# Mutating a minibinder, one question at a time

The target is a putative RNA-directed DNA polymerase from the 50 kb inversion clade.

Target sequence, possibly a single domain: MSKFDIEKFDGKISFSIWRVQMRVVLIQSRLKKVLDGKSKKPTSMTDDQWDELDEKTLSSIQLCLSNEVLLEVANKETVAALWLKLETLYMT

Starting binder sequence: MSEAERELERLLREVSSPKGPRDQEAQFELGQVLIRAQVTAPPSSDRRIRRLAKRARRELLRLLRRRQ

Predicted starting complex, target first:
């Protein structure tokens, strides 16, 4: 069961490696498109369905962040916004 | 209901408890179990998983407010 385990991102471990791990998990859950933002919503999906996927994905990512990192991104209401902020803060 | 869903509900009850874990480790464990539930659960569980994810996020925000 450990193949779905991901390290908590605390701002001290490699964000580049953690980012890859999180993307792999989201691909396996069929949620990777949410990282790319609403422009990637399939036309067969309603906006409400997209918002539900986004909320689910947001919760998953936030729960894998340390509190210190989470405070930097707690005001982001979409996955795409949170992900961009993490990249801005931690990817050089 | 899948094993991962039952585990997620159990963890949420523990985190909400006055005597349960209230730290970053509990937050992290909820995240791990939520991820497993999303990958392993059948499509019929999507509504329940969304509801549990919303509860998990609410508990996370509650923990952050207590740390301020």
């Amino acid at each position: 069961m450990s193949k779905f385990d991901i390290e908590k991102f605390d701002g001290k471990i490699s964000f580049s490696i953690w980012r890859v791990q999180m993307r792999v998990v989201l691909i396996q859950s069929r949620l990777k498109k949410v990282l790319d933002g609403k422009s990637k919503k399939p036309t067969s999906m309603t906006d409400d369905q997209w918002d539900e996927l986004d909320e689910k994905t947001l919760s998953s990512i936030q729960l894998c962040l340390s509190n210190e990192v989470l405070l930097e991104v707690a005001n982001k209401e979409t996955v795409a916004a949170l992900w961009l902020k993490l990249e801005t803060l931690y990817m050089t | 209901m899948s094993e991962a869903e039952r585990e997620l509900e159990r963890l949420l009850r523990e985190v909400s408890s006055p005597k349960g874990p209230r730290d970053q480790e509990a937050q992290f464990e909820l995240g791990q179990v939520l991820i497993r539930a999303q990958v392993t659960a059948p499509p019929s569980s999507d509504r329940r998983i969304r509801r549990l994810a919303k509860r998990a996020r609410r508990e996370l925000l509650r923990l952050l407010r207590r740390r301020q």

Every structure and binding effect described here comes from calculation rather than measurement.

## Trial 1

What does L30E+Q38H, in the binder's second helix, do to the starting design?

Prediction: The pair scores below the start. Originally, L30 rests against target L63, while Q38 lies along target K56 and hydrogen-bonds to target S60. The variant has no reliable modelled placement. A charge beside a leucine may be costly, but either mutation could be responsible.

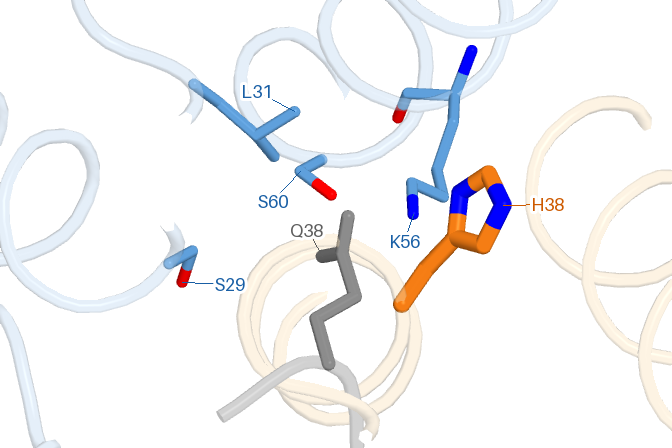
Q38H overlaid on the earlier pose, with the old side chain gray, the new one orange, and target S29, L31, K56 and S60 blue. The close-ups each come from a single predicted structure, whose polar contacts are dashed; the description keeps to bonds found in a majority of the models.

## Trial 2

How does Q38N+K54S, which shortens side chains in helices 2 and 3, fare?

Prediction: It is disfavored by the calculation, which leaves its position on the target uncertain. Asparagine may be too short to keep Q38's hydrogen bond to target S60, and serine cannot reproduce K54's salt bridge with target E55. The two effects cannot be separated here.

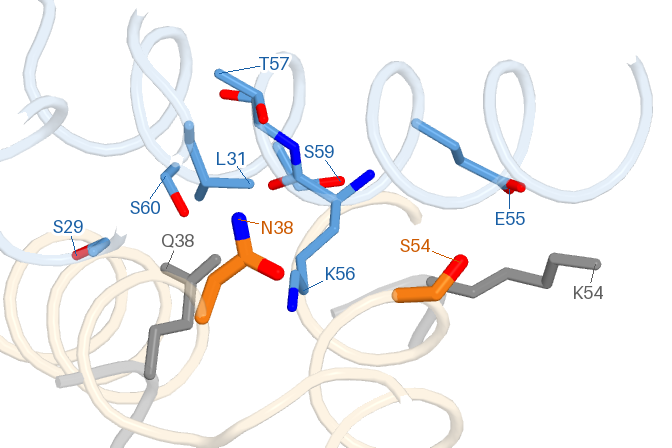
Q38N+K54S superimposed on the earlier pose, with target E55, K56 and S60.

## Trial 3

What happens when L34N puts a polar residue of similar size in helix 2?

Prediction: The mutation is predicted to destabilize the complex. L34 sits against target S59 and S60, and no dependable arrangement emerges for N34. Although serines are polar, this patch seems to suit a snug nonpolar cover better than an amide needing well-aligned hydrogen-bond partners.

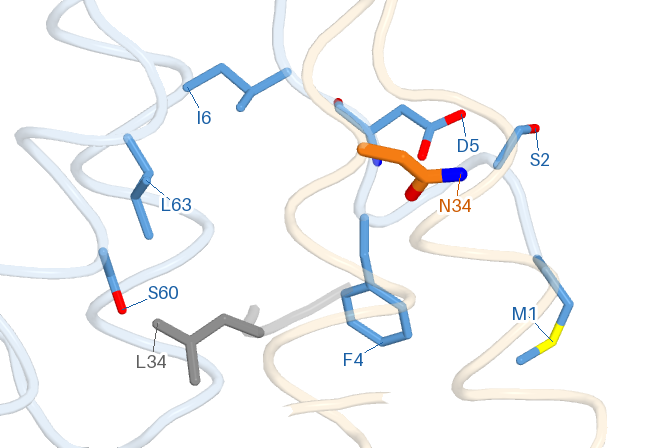
L34N overlaid on the earlier pose, with target F4, I6, S60 and L63.

## Trial 4

How does helix 3 respond to the aromatic ring of I49Y?

Prediction: The variant comes out behind the starting design. I49 only grazes target K56, so there is little contact to lose, and the variant cannot be placed with confidence. Tyrosine might crowd the site, but the contacts do not explain the result.

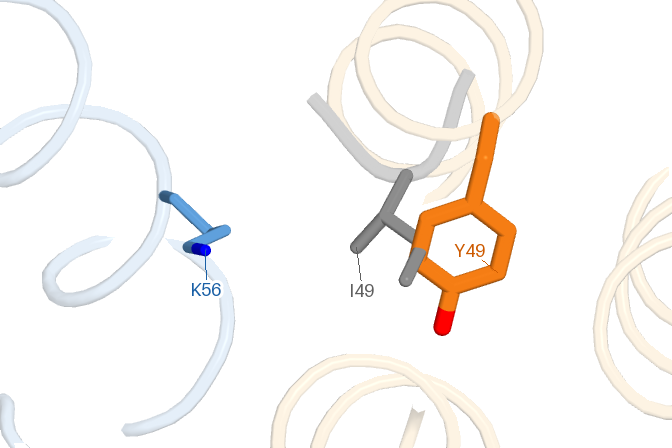
I49Y laid over the earlier pose, with target K56.

## Trial 5

What does the negative charge of Q24D do in helix 2?

Prediction: It scores about level with the start, which remains the running best. Q24 leans on target N67, whereas D24 meets target K8 and forms a salt bridge with it. The exchange appears even, perhaps because water competes for charged groups.

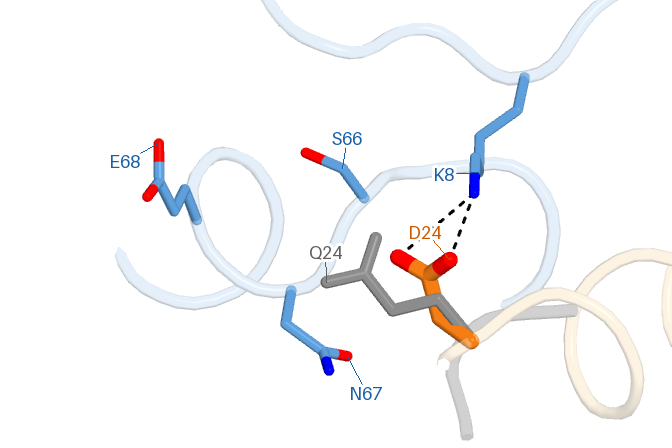
Q24D with target K8, S66, N67 and E68.

## Trial 6

What follows from Q32V, a small branched side chain in helix 2?

Prediction: The calculation disfavors it. Q32 contacts target D5 and I6 and hydrogen-bonds to the backbone of I6. The variant's placement is unresolved, but valine's side chain cannot make that bond, a plausible reason for the setback.

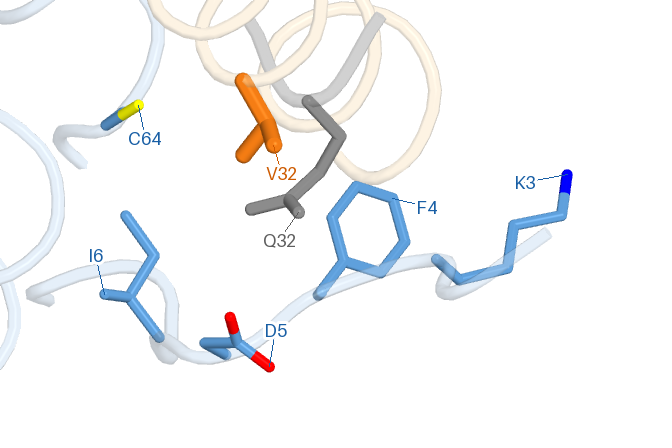
Q32V with target F4, D5 and I6.

## Trial 7

Where does Q38M+L61F, spanning helices 2 and 3, leave the design?

Prediction: It comes out ahead and becomes the running best, so both mutations carry forward. M38 gives up glutamine's hydrogen bond to target S60 but lies against target K56 and S60. Binder L61 has no consistent partner, whereas F61 reaches target Q62 and A74.

Flexible methionine may suit the hydrocarbon stem of the lysine, and the larger ring may span a gap that leucine cannot. Neither mutation is tested alone, so the credit belongs to the pair.

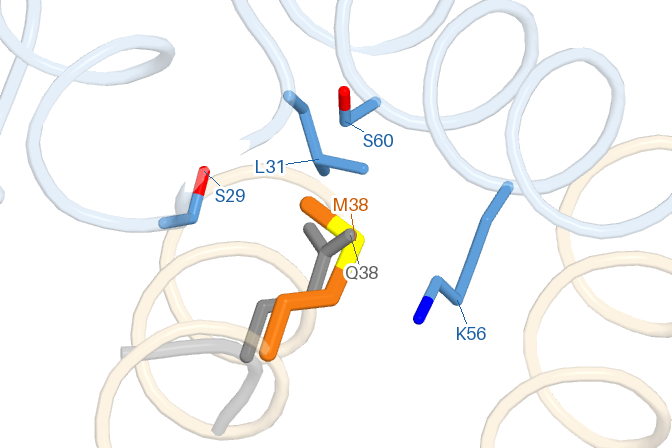
Q38M with target S29, L31, K56 and S60.

## Trial 8

How does the running best take Q27D in helix 2?

Prediction: The variant scores far below it. In this background Q27 hydrogen-bonds to target N67, while the calculation finds no trustworthy position for D27. Aspartate's shorter reach or its negative charge may be a poor match here.

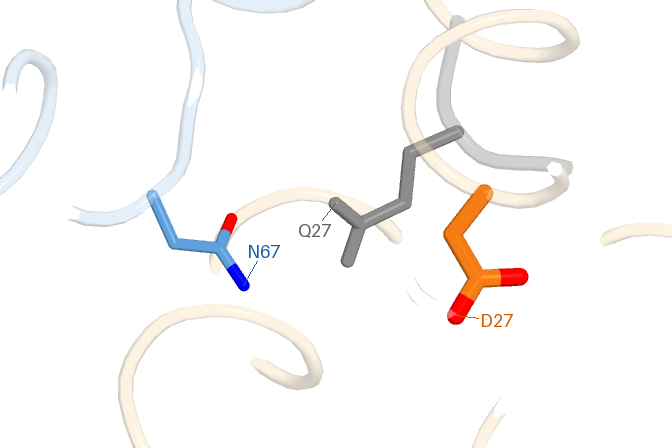
Q27D superimposed on the earlier pose, with target N67.

## Trial 9

What if F28M+T40F removes one ring from helix 2 and adds another?

Prediction: The pair is strongly disfavored. F28 spreads across target I6, E7, K8 and C64, while T40 just brushes target F4. Losing the broad ring or adding bulk at position 40 could each hurt, and the modelled variant is too uncertain to tell them apart.

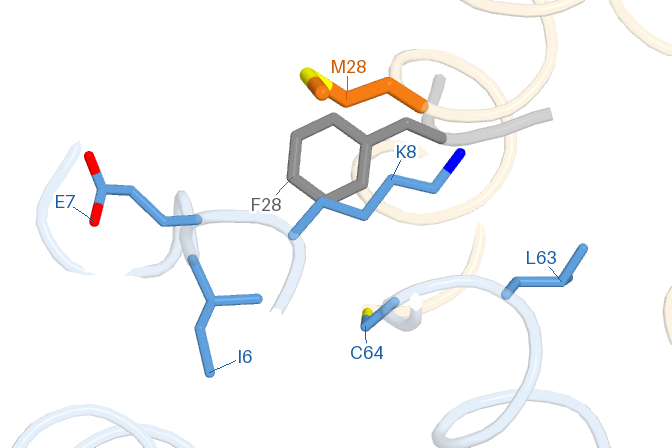
F28M with target I6, E7, K8 and C64.

## Trial 10

What is the combined effect of Q24H+I49Y, in helices 2 and 3?

Prediction: It comes out far behind, without a clear binding geometry. In the running best, Q24 hydrogen-bonds to target K8 and touches target N67, and I49 skims target K56. I49Y alone is disfavored in trial 4, but on a different background, so histidine's share remains unknown.

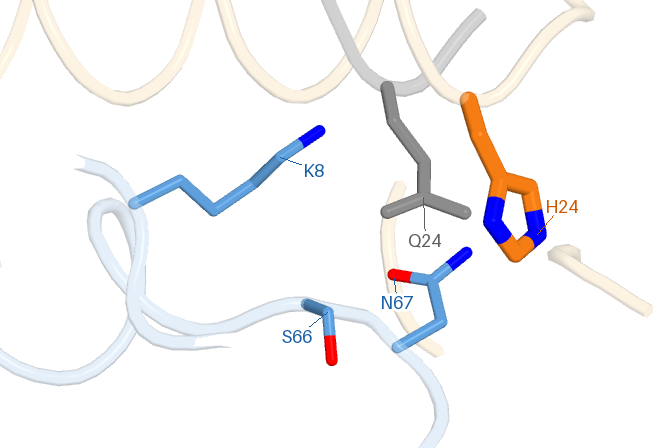
Q24H overlaid on the earlier pose, with target K8, S66 and N67.

## Trial 11

What happens when R57A trims a helix 3 side chain to a methyl group?

Prediction: It is predicted to destabilize the complex greatly. R57 runs along target S59 and Q62 and hydrogen-bonds to Q62. The variant cannot be reliably positioned. Alanine suits helices, so the likelier cost is the loss of arginine's reach and polar tip.

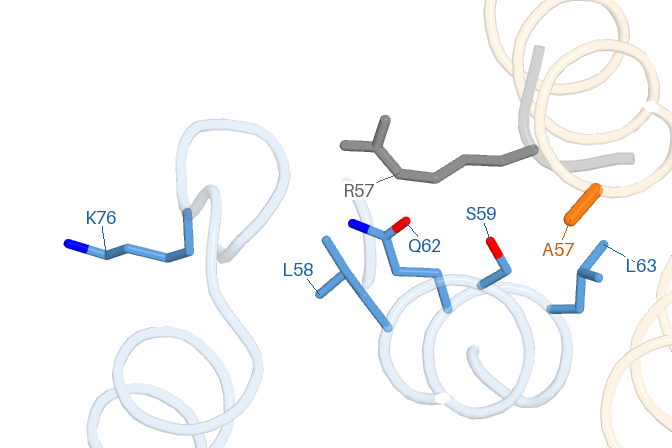
R57A laid over the earlier pose, with target L58, S59 and Q62.

## Trial 12

How does L60V, a swap between hydrophobic residues in helix 3, compare?

Prediction: It scores below the running best. L60 nestles among target Q62, L63 and L70, but V60 reaches only L63. Binder F61 picks up contact with target L70, apparently without making up the difference. Length seems to matter here as well as hydrophobicity.

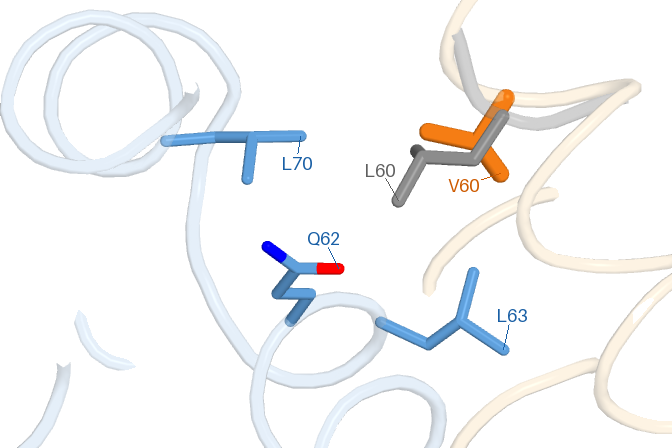
L60V with target Q62, L63 and L70.

## Trial 13

What comes of L34D+R50H, which alters charge in helices 2 and 3?

Prediction: The calculation heavily disfavors it and yields no credible docked arrangement. L34 covers target S59 and S60, and R50 forms a salt bridge with target E52. A penalty for polarity at position 34 would agree with trial 3, though mostly neutral histidine may also forfeit the salt bridge.

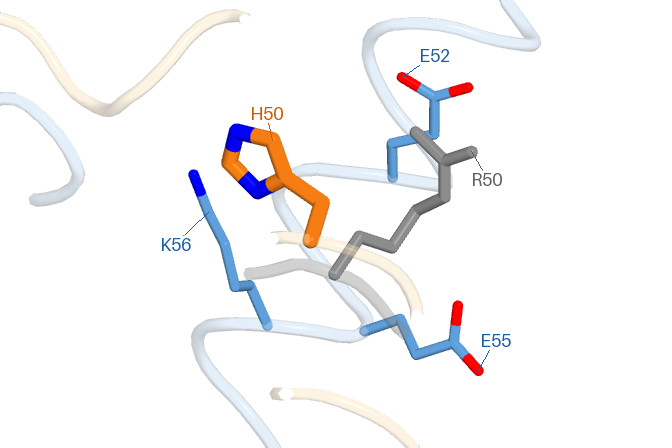
R50H superimposed on the earlier pose, with target E52, E55 and K56.

## Trial 14

What does F28V do on its own in helix 2?

Prediction: It falls far behind the running best. The variant's contacts are uncertain, but valine is probably too small to cover target I6, E7, K8 and C64 as phenylalanine does. This isolates position 28 and suggests that losing the ring also contributes in trial 9.

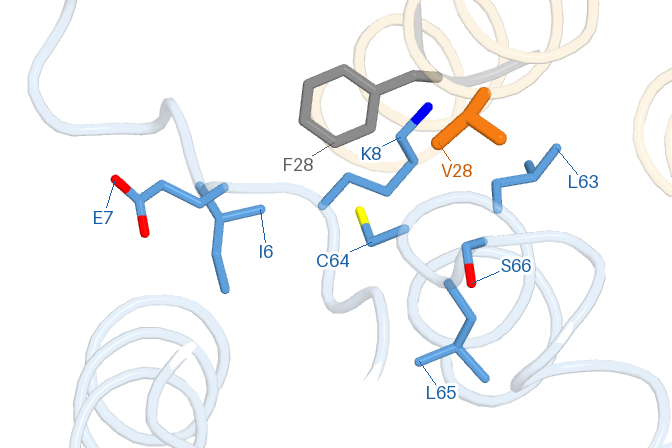
F28V overlaid on the earlier pose, with target I6, E7, K8 and C64.

## Trial 15

How does Q32Y, exchanging an amide for a phenol in helix 2, turn out?

Prediction: It scores far below the running best, with no settled placement. Q32 hydrogen-bonds to the backbone of target I6. Tyrosine can form hydrogen bonds too, but holds its hydroxyl farther out on a rigid ring. Together with Q32V, this suggests a need for a precisely placed polar group.

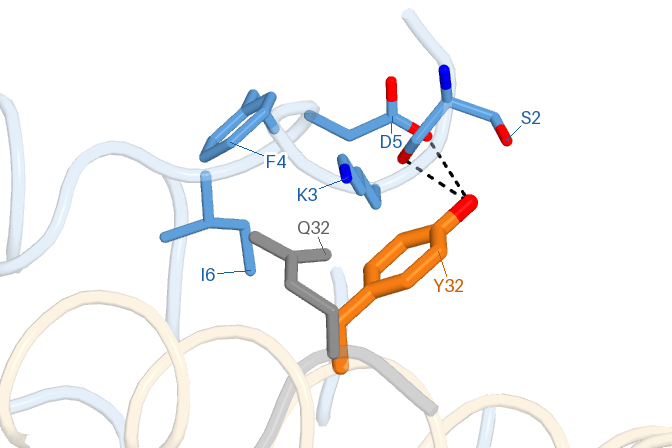
Q32Y with target K3, F4, D5 and I6.

## Trial 16

What happens when R50Y exchanges a charge for a ring in helix 3?

Prediction: It is predicted to stabilize the complex greatly and joins the running best. R50 contacts target E52 through packing and a salt bridge. Y50 lies against both target E52 and E55 and hydrogen-bonds to E55, while binder R47 takes over the salt bridge with E52.

The gain may arise because tyrosine covers more of this acidic patch while a neighbor preserves the charge pairing. Judging a mutation means looking at nearby residues too.

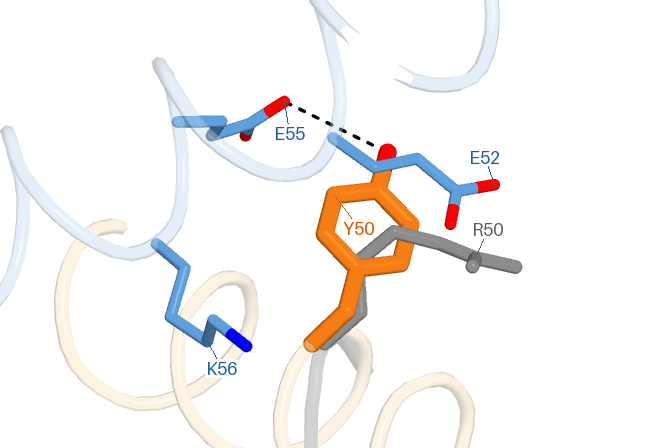
R50Y with target E52, E55 and K56.

## Trial 17

What does R67A do near the end of helix 3?

Prediction: It is favored by the calculation and is kept in the running best. Binder R67 has no lasting contact with the target, and A67 only brushes target N67. Removing a long, charged side chain with no partner might help, but so faint a contact does not explain the gain.

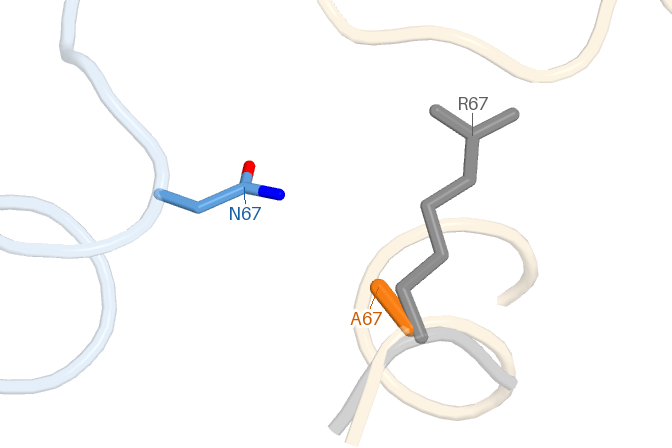
Binder R67A with target N67.

## Trial 18

How does G31A+L64A, placing alanines in helices 2 and 3, fare?

Prediction: The pair comes out far behind. G31 lightly touches target L63 and C64, and A31 settles against L63. Meanwhile, binder L64 engages target N67, L70 and L71, but A64 merely grazes N67 and L70.

Elsewhere, binder F61 gains contact with target L70. However, Q24 loses its hydrogen bond to the target N67 backbone, F28 leaves target C64, and T40 leaves target F4. Either a gap at position 64 or an added methyl at 31 could shift the binder in this way.

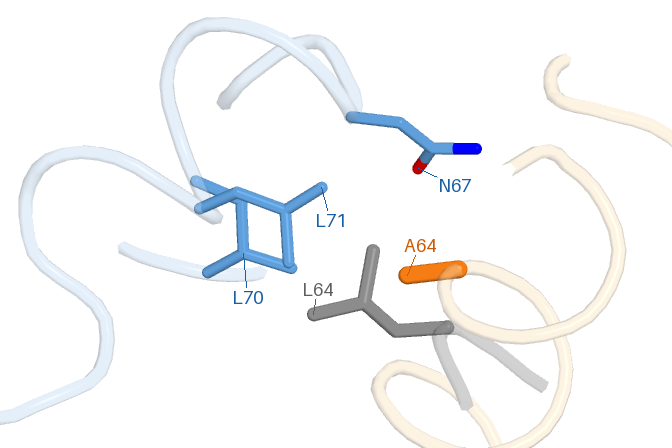
L64A with target N67, L70 and L71.

## Trial 19

What does Q27D do in helix 2 now that R50Y and R67A are present?

Prediction: It scores below the running best, a smaller setback than in trial 8. Here Q27 only skims target L63 and N67, and D27 keeps just the faint touch on L63. A lost hydrogen bond therefore cannot explain both trials. Aspartate's charge or its weak tendency to form helices could.

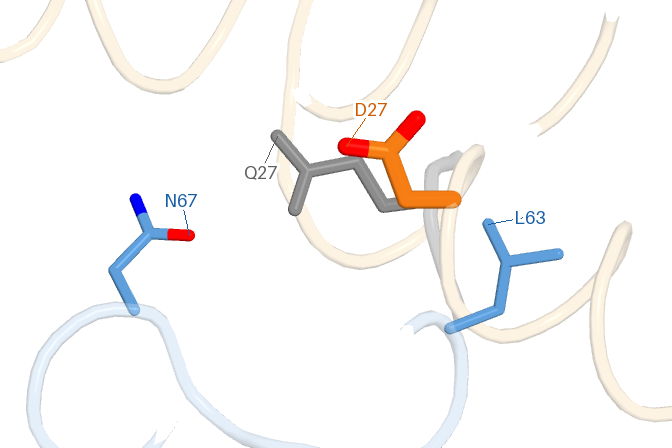
Q27D with target L63 and N67.

## The resulting design

The overall best comes from trial 17. It carries Q38M+R50Y+L61F+R67A and comes out far ahead of the start in the prediction.

Final binder sequence: MSEAERELERLLREVSSPKGPRDQEAQFELGQVLIRAMVTAPPSSDRRIYRLAKRARRELFRLLRRAQ

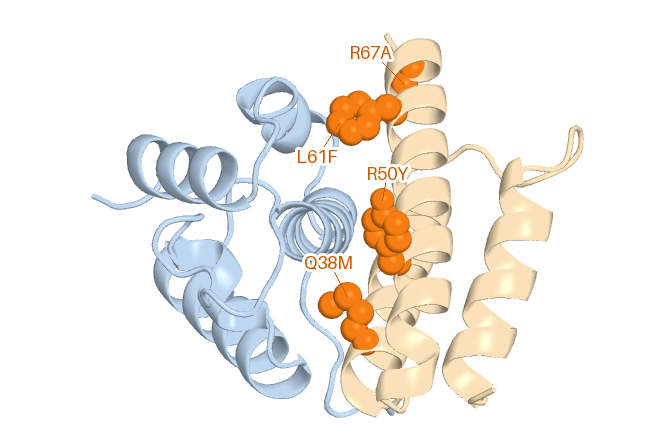
The whole final complex, with the target pale blue, the binder pale orange, and side chains that differ from the start as orange spheres.

## What this target wants from a binder

The predictions favor an interface carried by binder helices 2 and 3. On helix 2, they favor a broad ring at F28 against target E7, K8 and C64, an amide at Q32 that reaches the target I6 backbone, and nonpolar L34 over target S59 and S60. Position 24 accepts aspartate as well as glutamine, at least in the starting design. Binder E25, I35 and V39 also meet the target in the final model, though their preferences are untested.

On helix 3, the calculations favor Y50 against target E52 and E55, with R47 supplying the salt bridge. Long, polar R57 reaches target Q62, and L60 fits among target Q62, L63 and L70. Hydrophobic M38 and F61 are favored as a pair, as is alanine alone at position 67. Binder L64 covers target L70 and L71 and looks worth keeping, although its role is never isolated.

The predictions argue against shrinking binder F28, R57 or L60, making L34 polar, replacing Q32 with valine or tyrosine, and placing aspartate at 27 or tyrosine at 49. Overall, they favor extending contact with the target while preserving the shapes and hydrogen bonds of these anchoring side chains.